The starting design is a 92-residue minibinder that lays its second and third helices against a helix-turn-helix domain-containing protein from Actinomycetes.

Target sequence: MKELTEAYRGGATLKELARRYGLHRSTVDRHLERAGVHKRPMVKMTPARVAEARKPYEQGWSTARIGRELYVDASTVCKTLKRAGVQMRPPVA

Starting binder: PSAKERMLAVLEEQLAIKMPEPTRPAIERNADYVIAEFLDLLEEIGDEKLEEQIGDEFNDFVDALDASDDPKQIYKDFIDYLKALKKLVKAV

Predicted structure:
């Protein structure tokens, strides 16, 4: 438990911790919740960085790649692009 | 159908897709689609805690994408992500 909490605070993801310790992700989440660990919040992009995300997305980049280049969580990239009126691509079969 | 039922339908449709030759771009494209659909449905529900949990799951999956160059491993991680989302939605 202490090792798991310290790894999370050091930047490990819940999925990485589940894999590392042989636990289900919900079990990892429960351990962190019981330890009083606050999960990392989503960080909103600035308006200038929204413009920087839109161009690569329209060129075919995934939100994951954009988030890595801009140092922003990928979910935040997706949310802000949608709010900016960007139409998200359909899935492939 | 309720927003919950529509979320489950998106997940079931994605879990039913067969990718005999998975690629990183295809997996990433489908992941972007799922999170985008979920964000729309979450806006209808207005559940900020569920939105945060789903965002965390997507961000954790994206971290796993960075950890591997093997498309089969990435695809397995994507399937695990979809199953984790299904569990979250069912718990609401």
């Amino acid at each position: 438990m202490k090792e798991l909490t310290e790894a999370y605070r050091g930047g490990a993801t819940l999925k990485e911790l589940a894999r590392r310790y042989g636990l289900h992700r919900s079990t990892v989440d429960r351990h962190l919740e019981r330890a009083g660990v606050h999960k990392r919040p989503m960080v909103k992009m600035t308006p200038a960085r929204v413009a920087e995300a839109r161009k690569p997305y329209e060129q075919g980049w995934s939100t994951a790649r954009i988030g890595r280049e801009l140092y922003v969580d990928a979910s935040t990239v997706c949310k802000t692009l949608k709010r900016a009126g960007v139409q998200m691509r359909p899935p492939v079969a | 159908p309720s927003a919950k039922e529509r979320m489950l339908a998106v997940l079931e449709e994605q879990l039913a897709i067969k990718m005999p030759e998975p690629t990183r771009p295809a997996i990433e494209r489908n992941a972007d689609y799922v999170i985008a659909e979920f964000l729309d449905l979450l806006e209808e529900i207005g559940d900020e805690k569920l939105e945060e949990q789903i965002g965390d799951e997507f961000n954790d999956f994206v971290d796993a994408l960075d950890a591997s160059d093997d498309p089969k491993q990435i695809y397995k991680d994507f399937i695990d992500y979809l199953k984790a989302l299904k569990k979250l939605v069912k718990a609401v």

Every structure and every effect on binding described here comes from computational prediction, not measurement.

Along binder helix 2, Glu28 and Asp32 hydrogen-bond to target Ser62 and Thr63, while Arg29, Asn30 and Tyr33 follow the target's C-terminal tail. Farther on, binder Ile35, Ala36, Leu39 and Asp40 face the target helix bearing Cys78, Lys79 and Lys82. From binder helix 3, Phe58, Asn59 and Val62 gather around target Ala74, flanked by salt bridges. This design is our first baseline, and a variant replaces the baseline only by improving on it.

Trial 1 changes binder Leu39 to Met, Asp77 to Ser and Lys87 to Arg. The predicted verdict is a severely impaired binder. Leu39 rests against target Cys78 and Lys79 in the baseline, whereas the other two positions, on helix 4, make no lasting contact. Losing the leucine's branched shape is the natural suspect, but the variant cannot be placed reliably, and effects on the binder's own fold remain possible.

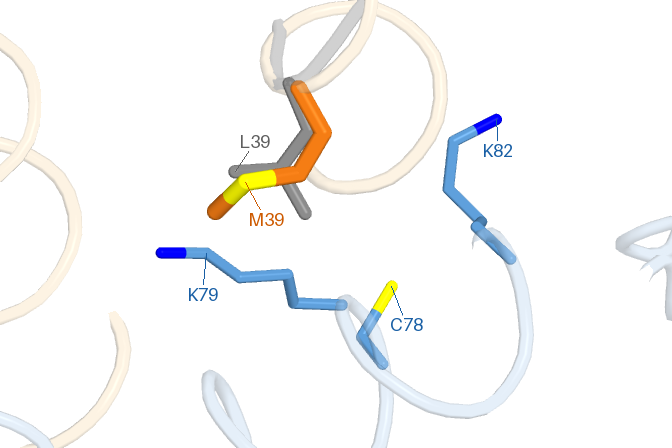
Leu39 to Met, overlaid on the earlier pose, with the old side chain gray, the new one orange and target Cys78, Lys79 and Lys82 blue. Only one of the repeated predictions is pictured each time, with dashes for its possible hydrogen bonds; the description keeps to bonds found in a majority of the models.

Trial 2 takes Leu39 to Asp and Glu43 to Tyr, and the computed consequence for complex formation is a large loss. Again no trustworthy arrangement emerges. Glu43 only grazes target Arg83, so I suspect position 39, where a short carboxylate would be costly to bury beside target Cys78, even with lysines nearby.

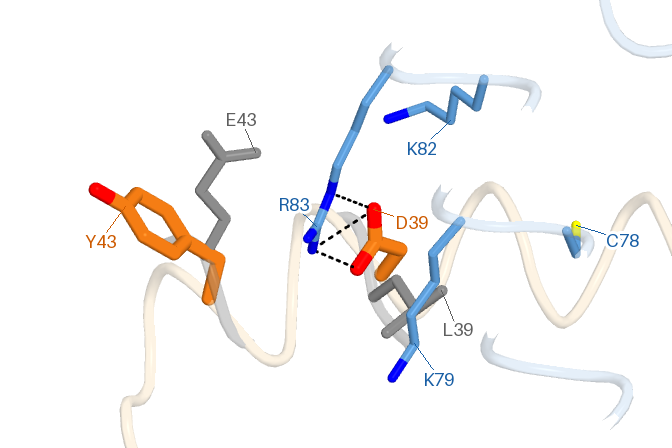
Leu39 to Asp and Glu43 to Tyr, with target Cys78, Lys79, Lys82 and Arg83.

As for trial 3, with Ile17 to Leu, Asp32 to Ala and Asp63 to Val, the design is predicted to bind far worse. Its position on the target is uncertain. In the baseline, Ile17 touches target Ala93, Asp63 has no regular partner, and Asp32 hydrogen-bonds to both backbone and side chain of target Thr63. Alanine's methyl cannot accept those bonds, which is the likeliest cause.

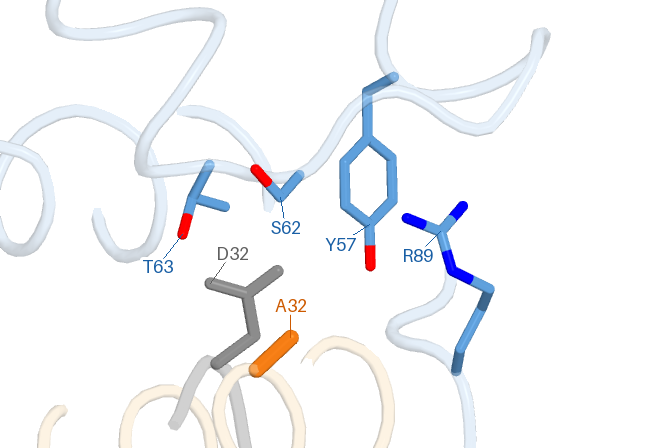
Asp32 to Ala, with target Tyr57, Ser62, Thr63 and Arg89.

Trial 4 is a single substitution, Ala36 to Gly, and the modelled verdict is a greatly improved binder. The alanine presses against target Lys82 and Met88, while glycine merely brushes Met88. Elsewhere, binder Glu43 gains a salt bridge to target Lys82, and binder Met19 and Glu51 settle against target Ala93 and Lys79, respectively. Glycine usually destabilizes a helix, but removing the methyl here plausibly lets the surfaces seat better. Gly36 enters the baseline.

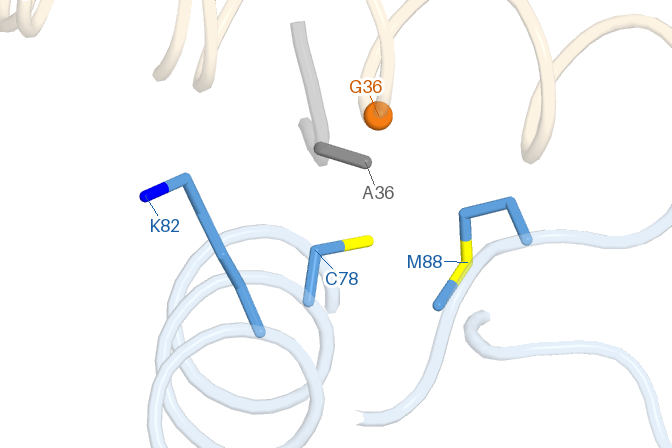
Ala36 to Gly, with target Cys78, Lys82 and Met88.

Trial 5 combines Gln14 to Ile, Asp32 to Thr and Val62 to Met, for a large predicted loss in binding. Ile14 meets target Pro91, but Thr32 gives up the hydrogen bonds to target Thr63 and touches Met88 instead. Met62 keeps target Ala64 but loses Ala74. Either disruption could account for the result.

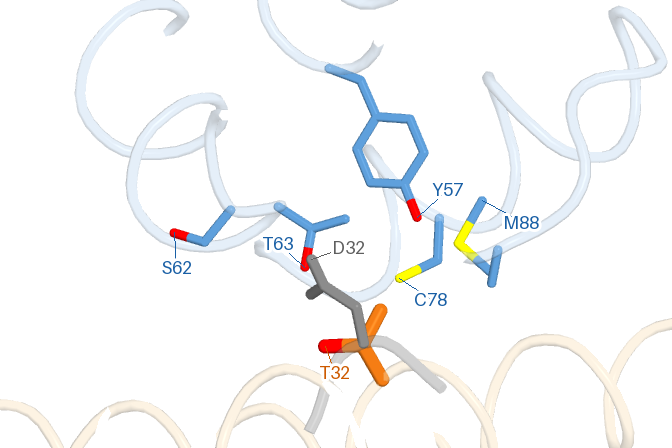
Asp32 to Thr, with target Ser62, Thr63 and Met88.

With Ile17 to Leu and Met19 to Trp in trial 6, the design is expected to bind about as well as before. Leu17 preserves the contact with target Ala93, while Trp19 leaves that residue and only skims target Val92. This binder loop seems to tolerate extra bulk without using it, and the baseline stands.

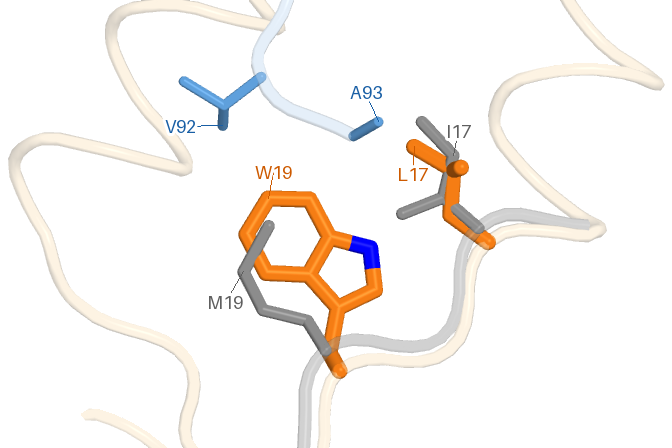
Ile17 to Leu and Met19 to Trp near target Val92 and Ala93, with the old binder overlaid on the new pose.

Trial 7 changes Glu13 to Met, Arg29 to Gln and Glu43 to Ala. The computed verdict is an improved binder. Gln29 keeps the hydrogen bond to the backbone of target Pro90 while removing a positive charge beside target Arg89. Position 13 makes no persistent contact either way, and Ala43 forfeits the salt bridge to target Lys82. Relief of repulsion is plausible, though the substitutions are not separated. All three carry forward.

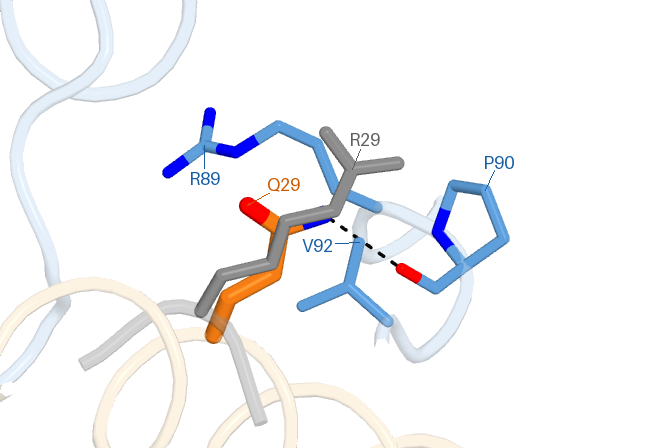
Arg29 to Gln, with target Arg89, Pro90 and Val92.

In trial 8, Glu28 to Phe and Phe58 to Gln bring a large loss in modelled binding. Phe28 still touches target Ser62 but cannot hydrogen-bond to it. The Phe58 ring covers target Ala74, Ser75 and Cys78, a patch glutamine hardly reaches, and binder Glu51 also loses its salt bridge to target Lys79. Polar and nonpolar losses may both contribute.

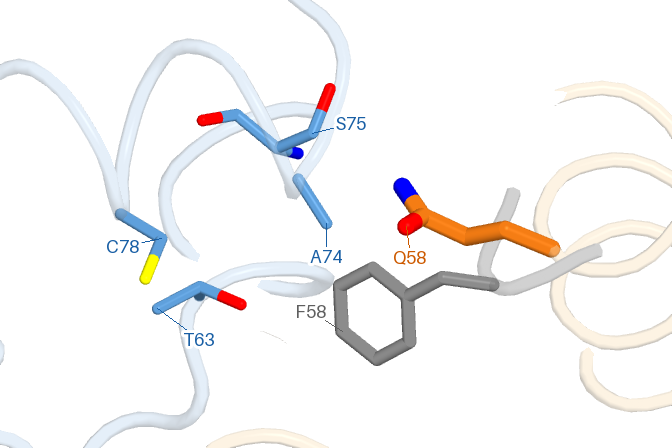
Phe58 to Gln, with target Thr63, Ala74, Ser75 and Cys78.

As for Phe58 to Val and Asp66 to Trp, in trial 9, predicted binding ends up about the same. Valine retreats from the patch under the ring, while Trp66 trades a salt bridge with target Arg68 for broad contact with target Ala64, Arg65 and Arg68. A gain may be offsetting a loss, or Phe58 may be dispensable. Neither substitution is kept.

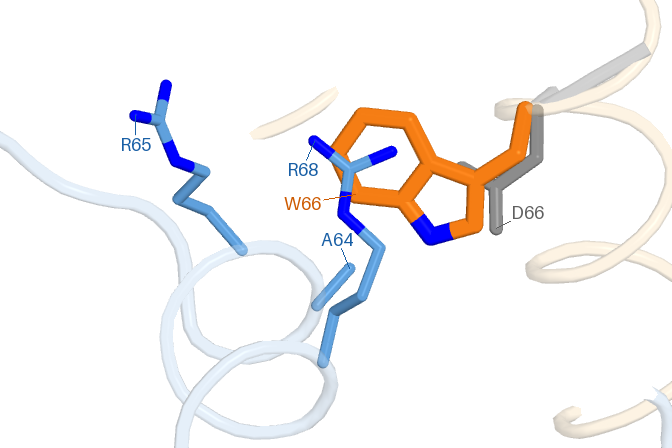
Asp66 to Trp near target Ala64, Arg65 and Arg68, with the old binder overlaid on the new pose.

Trial 10 introduces Met19 to Ala, Asn30 to Gln and Ile35 to Val, and the prediction is a badly impaired binder. The longer Gln30 loses the hydrogen bond to the backbone of target Val92, and binder positions 17 and 19 both release target Ala93. Val35 still reaches target Cys78, so a loosened hold on the tail looks the likelier explanation.

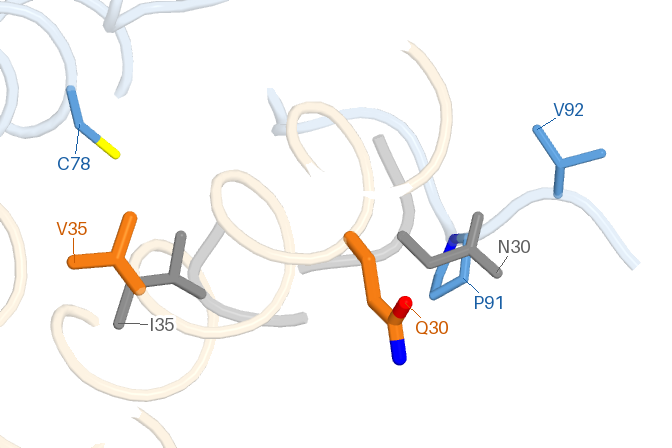
Asn30 to Gln and Ile35 to Val, with target Cys78, Pro91 and Val92.

Trial 11 returns Gln29 to Arg and Ala43 to Glu and changes Gly55 to Leu, making no real difference to computed binding. Arg29 again sits near target Arg89, Glu43 regains target Lys82, and Leu55 reaches target Ser75 and Lys79. The added contacts might balance the restored repulsion, or the gain in trial 7 might owe something to binder Met13. The baseline is unchanged.

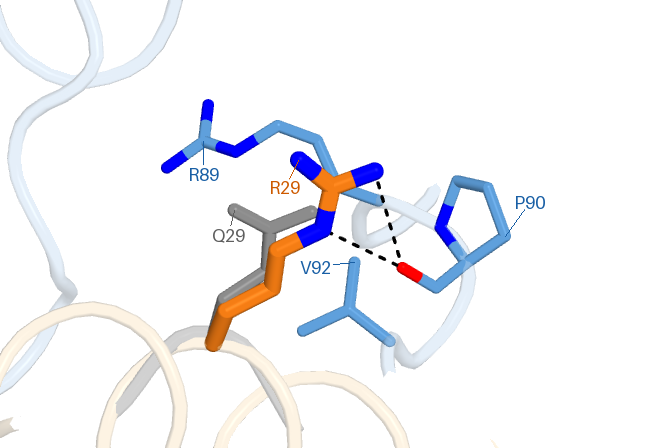
Gln29 to Arg, with target Arg89, Pro90 and Val92.

With Ala67 to Glu, trial 12 is predicted to bind much as the baseline does. Neither side chain engages the target consistently, so the added charge apparently finds no partner. Alanine stays.

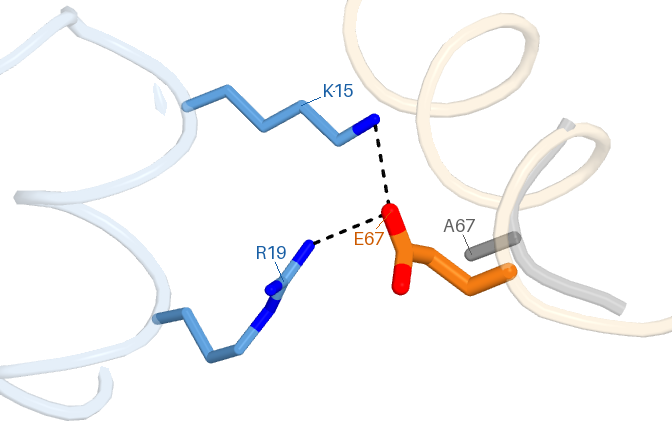
Ala67 to Glu and target Lys15 and Arg19, with the old binder overlaid on the new pose.

Trial 13 pairs Asp40 to Gln with Asn59 to Thr, and the modelled verdict is a strongly impaired binder. Gln40 exchanges a salt bridge with target Lys82 for a hydrogen bond. Asn59 bonds to the backbone of target Ala74 and Ser75 and to the Ser75 hydroxyl, a good job for an amide at the start of a helix. The shorter, branched threonine loses all of this, which I suspect is the greater cost.

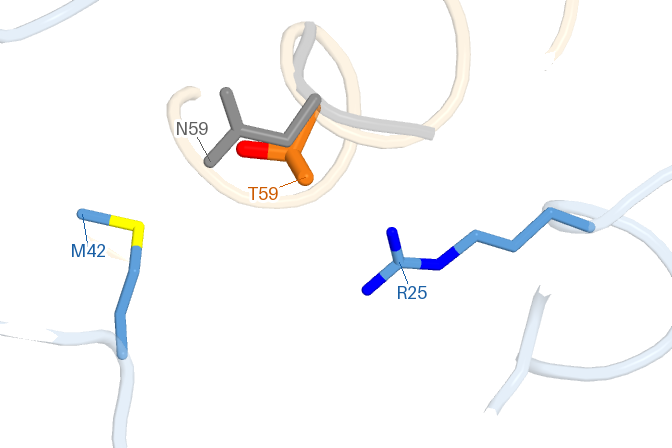
Asn59 to Thr and target Arg25 and Met42, with the old binder overlaid on the new pose.

Trial 14 changes only Val62 to Leu, and the predicted consequence is a large loss. Valine nestles against target Ala64 and Ala74, whereas leucine keeps only Ala74. Binder Phe58 also slips off target Cys78, and binder Asn59 off target Asp73. The site appears so closely fitted that a longer side chain disturbs its neighbours on helix 3.

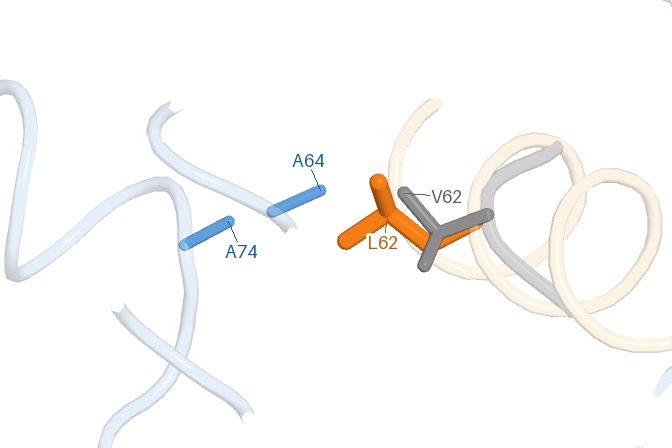
Val62 to Leu near target Ala64 and Ala74, with the old binder overlaid on the new pose.

As for trial 15, with Ile35 to Tyr and Asp66 to Gln, the design is computed to bind better. Tyr35 keeps target Cys78 and extends to Ser75, although binder Phe58 loses its own contact with that cysteine. Gln66 swaps the salt bridge to target Arg68 for a hydrogen bond to the backbone of target Ala64. The broader ring or the new bond could be responsible, and both substitutions join the baseline.

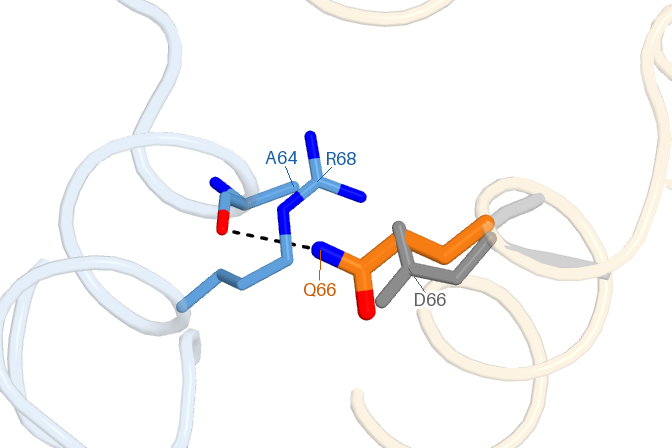
Asp66 to Gln near target Ala64 and Arg68, with the old binder overlaid on the new pose.

Trial 16 shortens Glu51 to Asp, and the prediction is an equivalent binder. Both form the salt bridge to target Lys79, suggesting that either length will serve. Glutamate is retained.

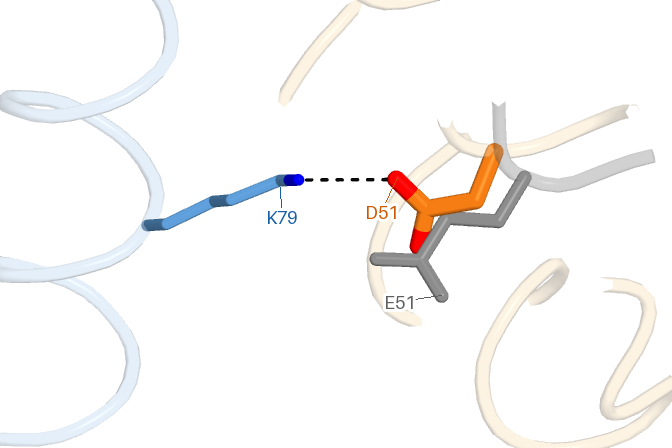
Glu51 to Asp, with target Lys79.

The best design overall is that of trial 15, carrying Met13, Gln29, Tyr35, Gly36, Ala43 and Gln66. Its interface is modelled with confidence, and it is predicted to bind far better than the start.

Final binder: PSAKERMLAVLEMQLAIKMPEPTRPAIEQNADYVYGEFLDLLAEIGDEKLEEQIGDEFNDFVDALQASDDPKQIYKDFIDYLKALKKLVKAV

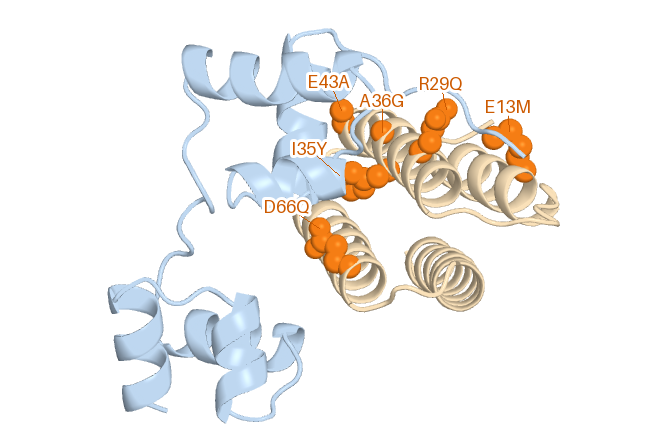
The final complex, with the target pale blue, the binder pale orange and side chains that differ from the start as orange spheres.

For this target, the predictions favor short polar side chains that reach its backbone: binder Asp32 at target Thr63, Asn59 at target Ala74 and Ser75, and Asn30 at target Val92. They also favor keeping binder Glu28 and Leu39, with acids at 40 and 51 facing the target's lysines. Binder Tyr35 and neutral amides at 29 and 66 are welcome. Most of these preferences are inferred from grouped substitutions.

The cleanest evidence concerns size, with glycine preferred over alanine at binder position 36 and valine over leucine at 62. The predictions argue against crowding those sites, putting a charge at 39, or altering the reach of the side chains at 30, 32 and 59.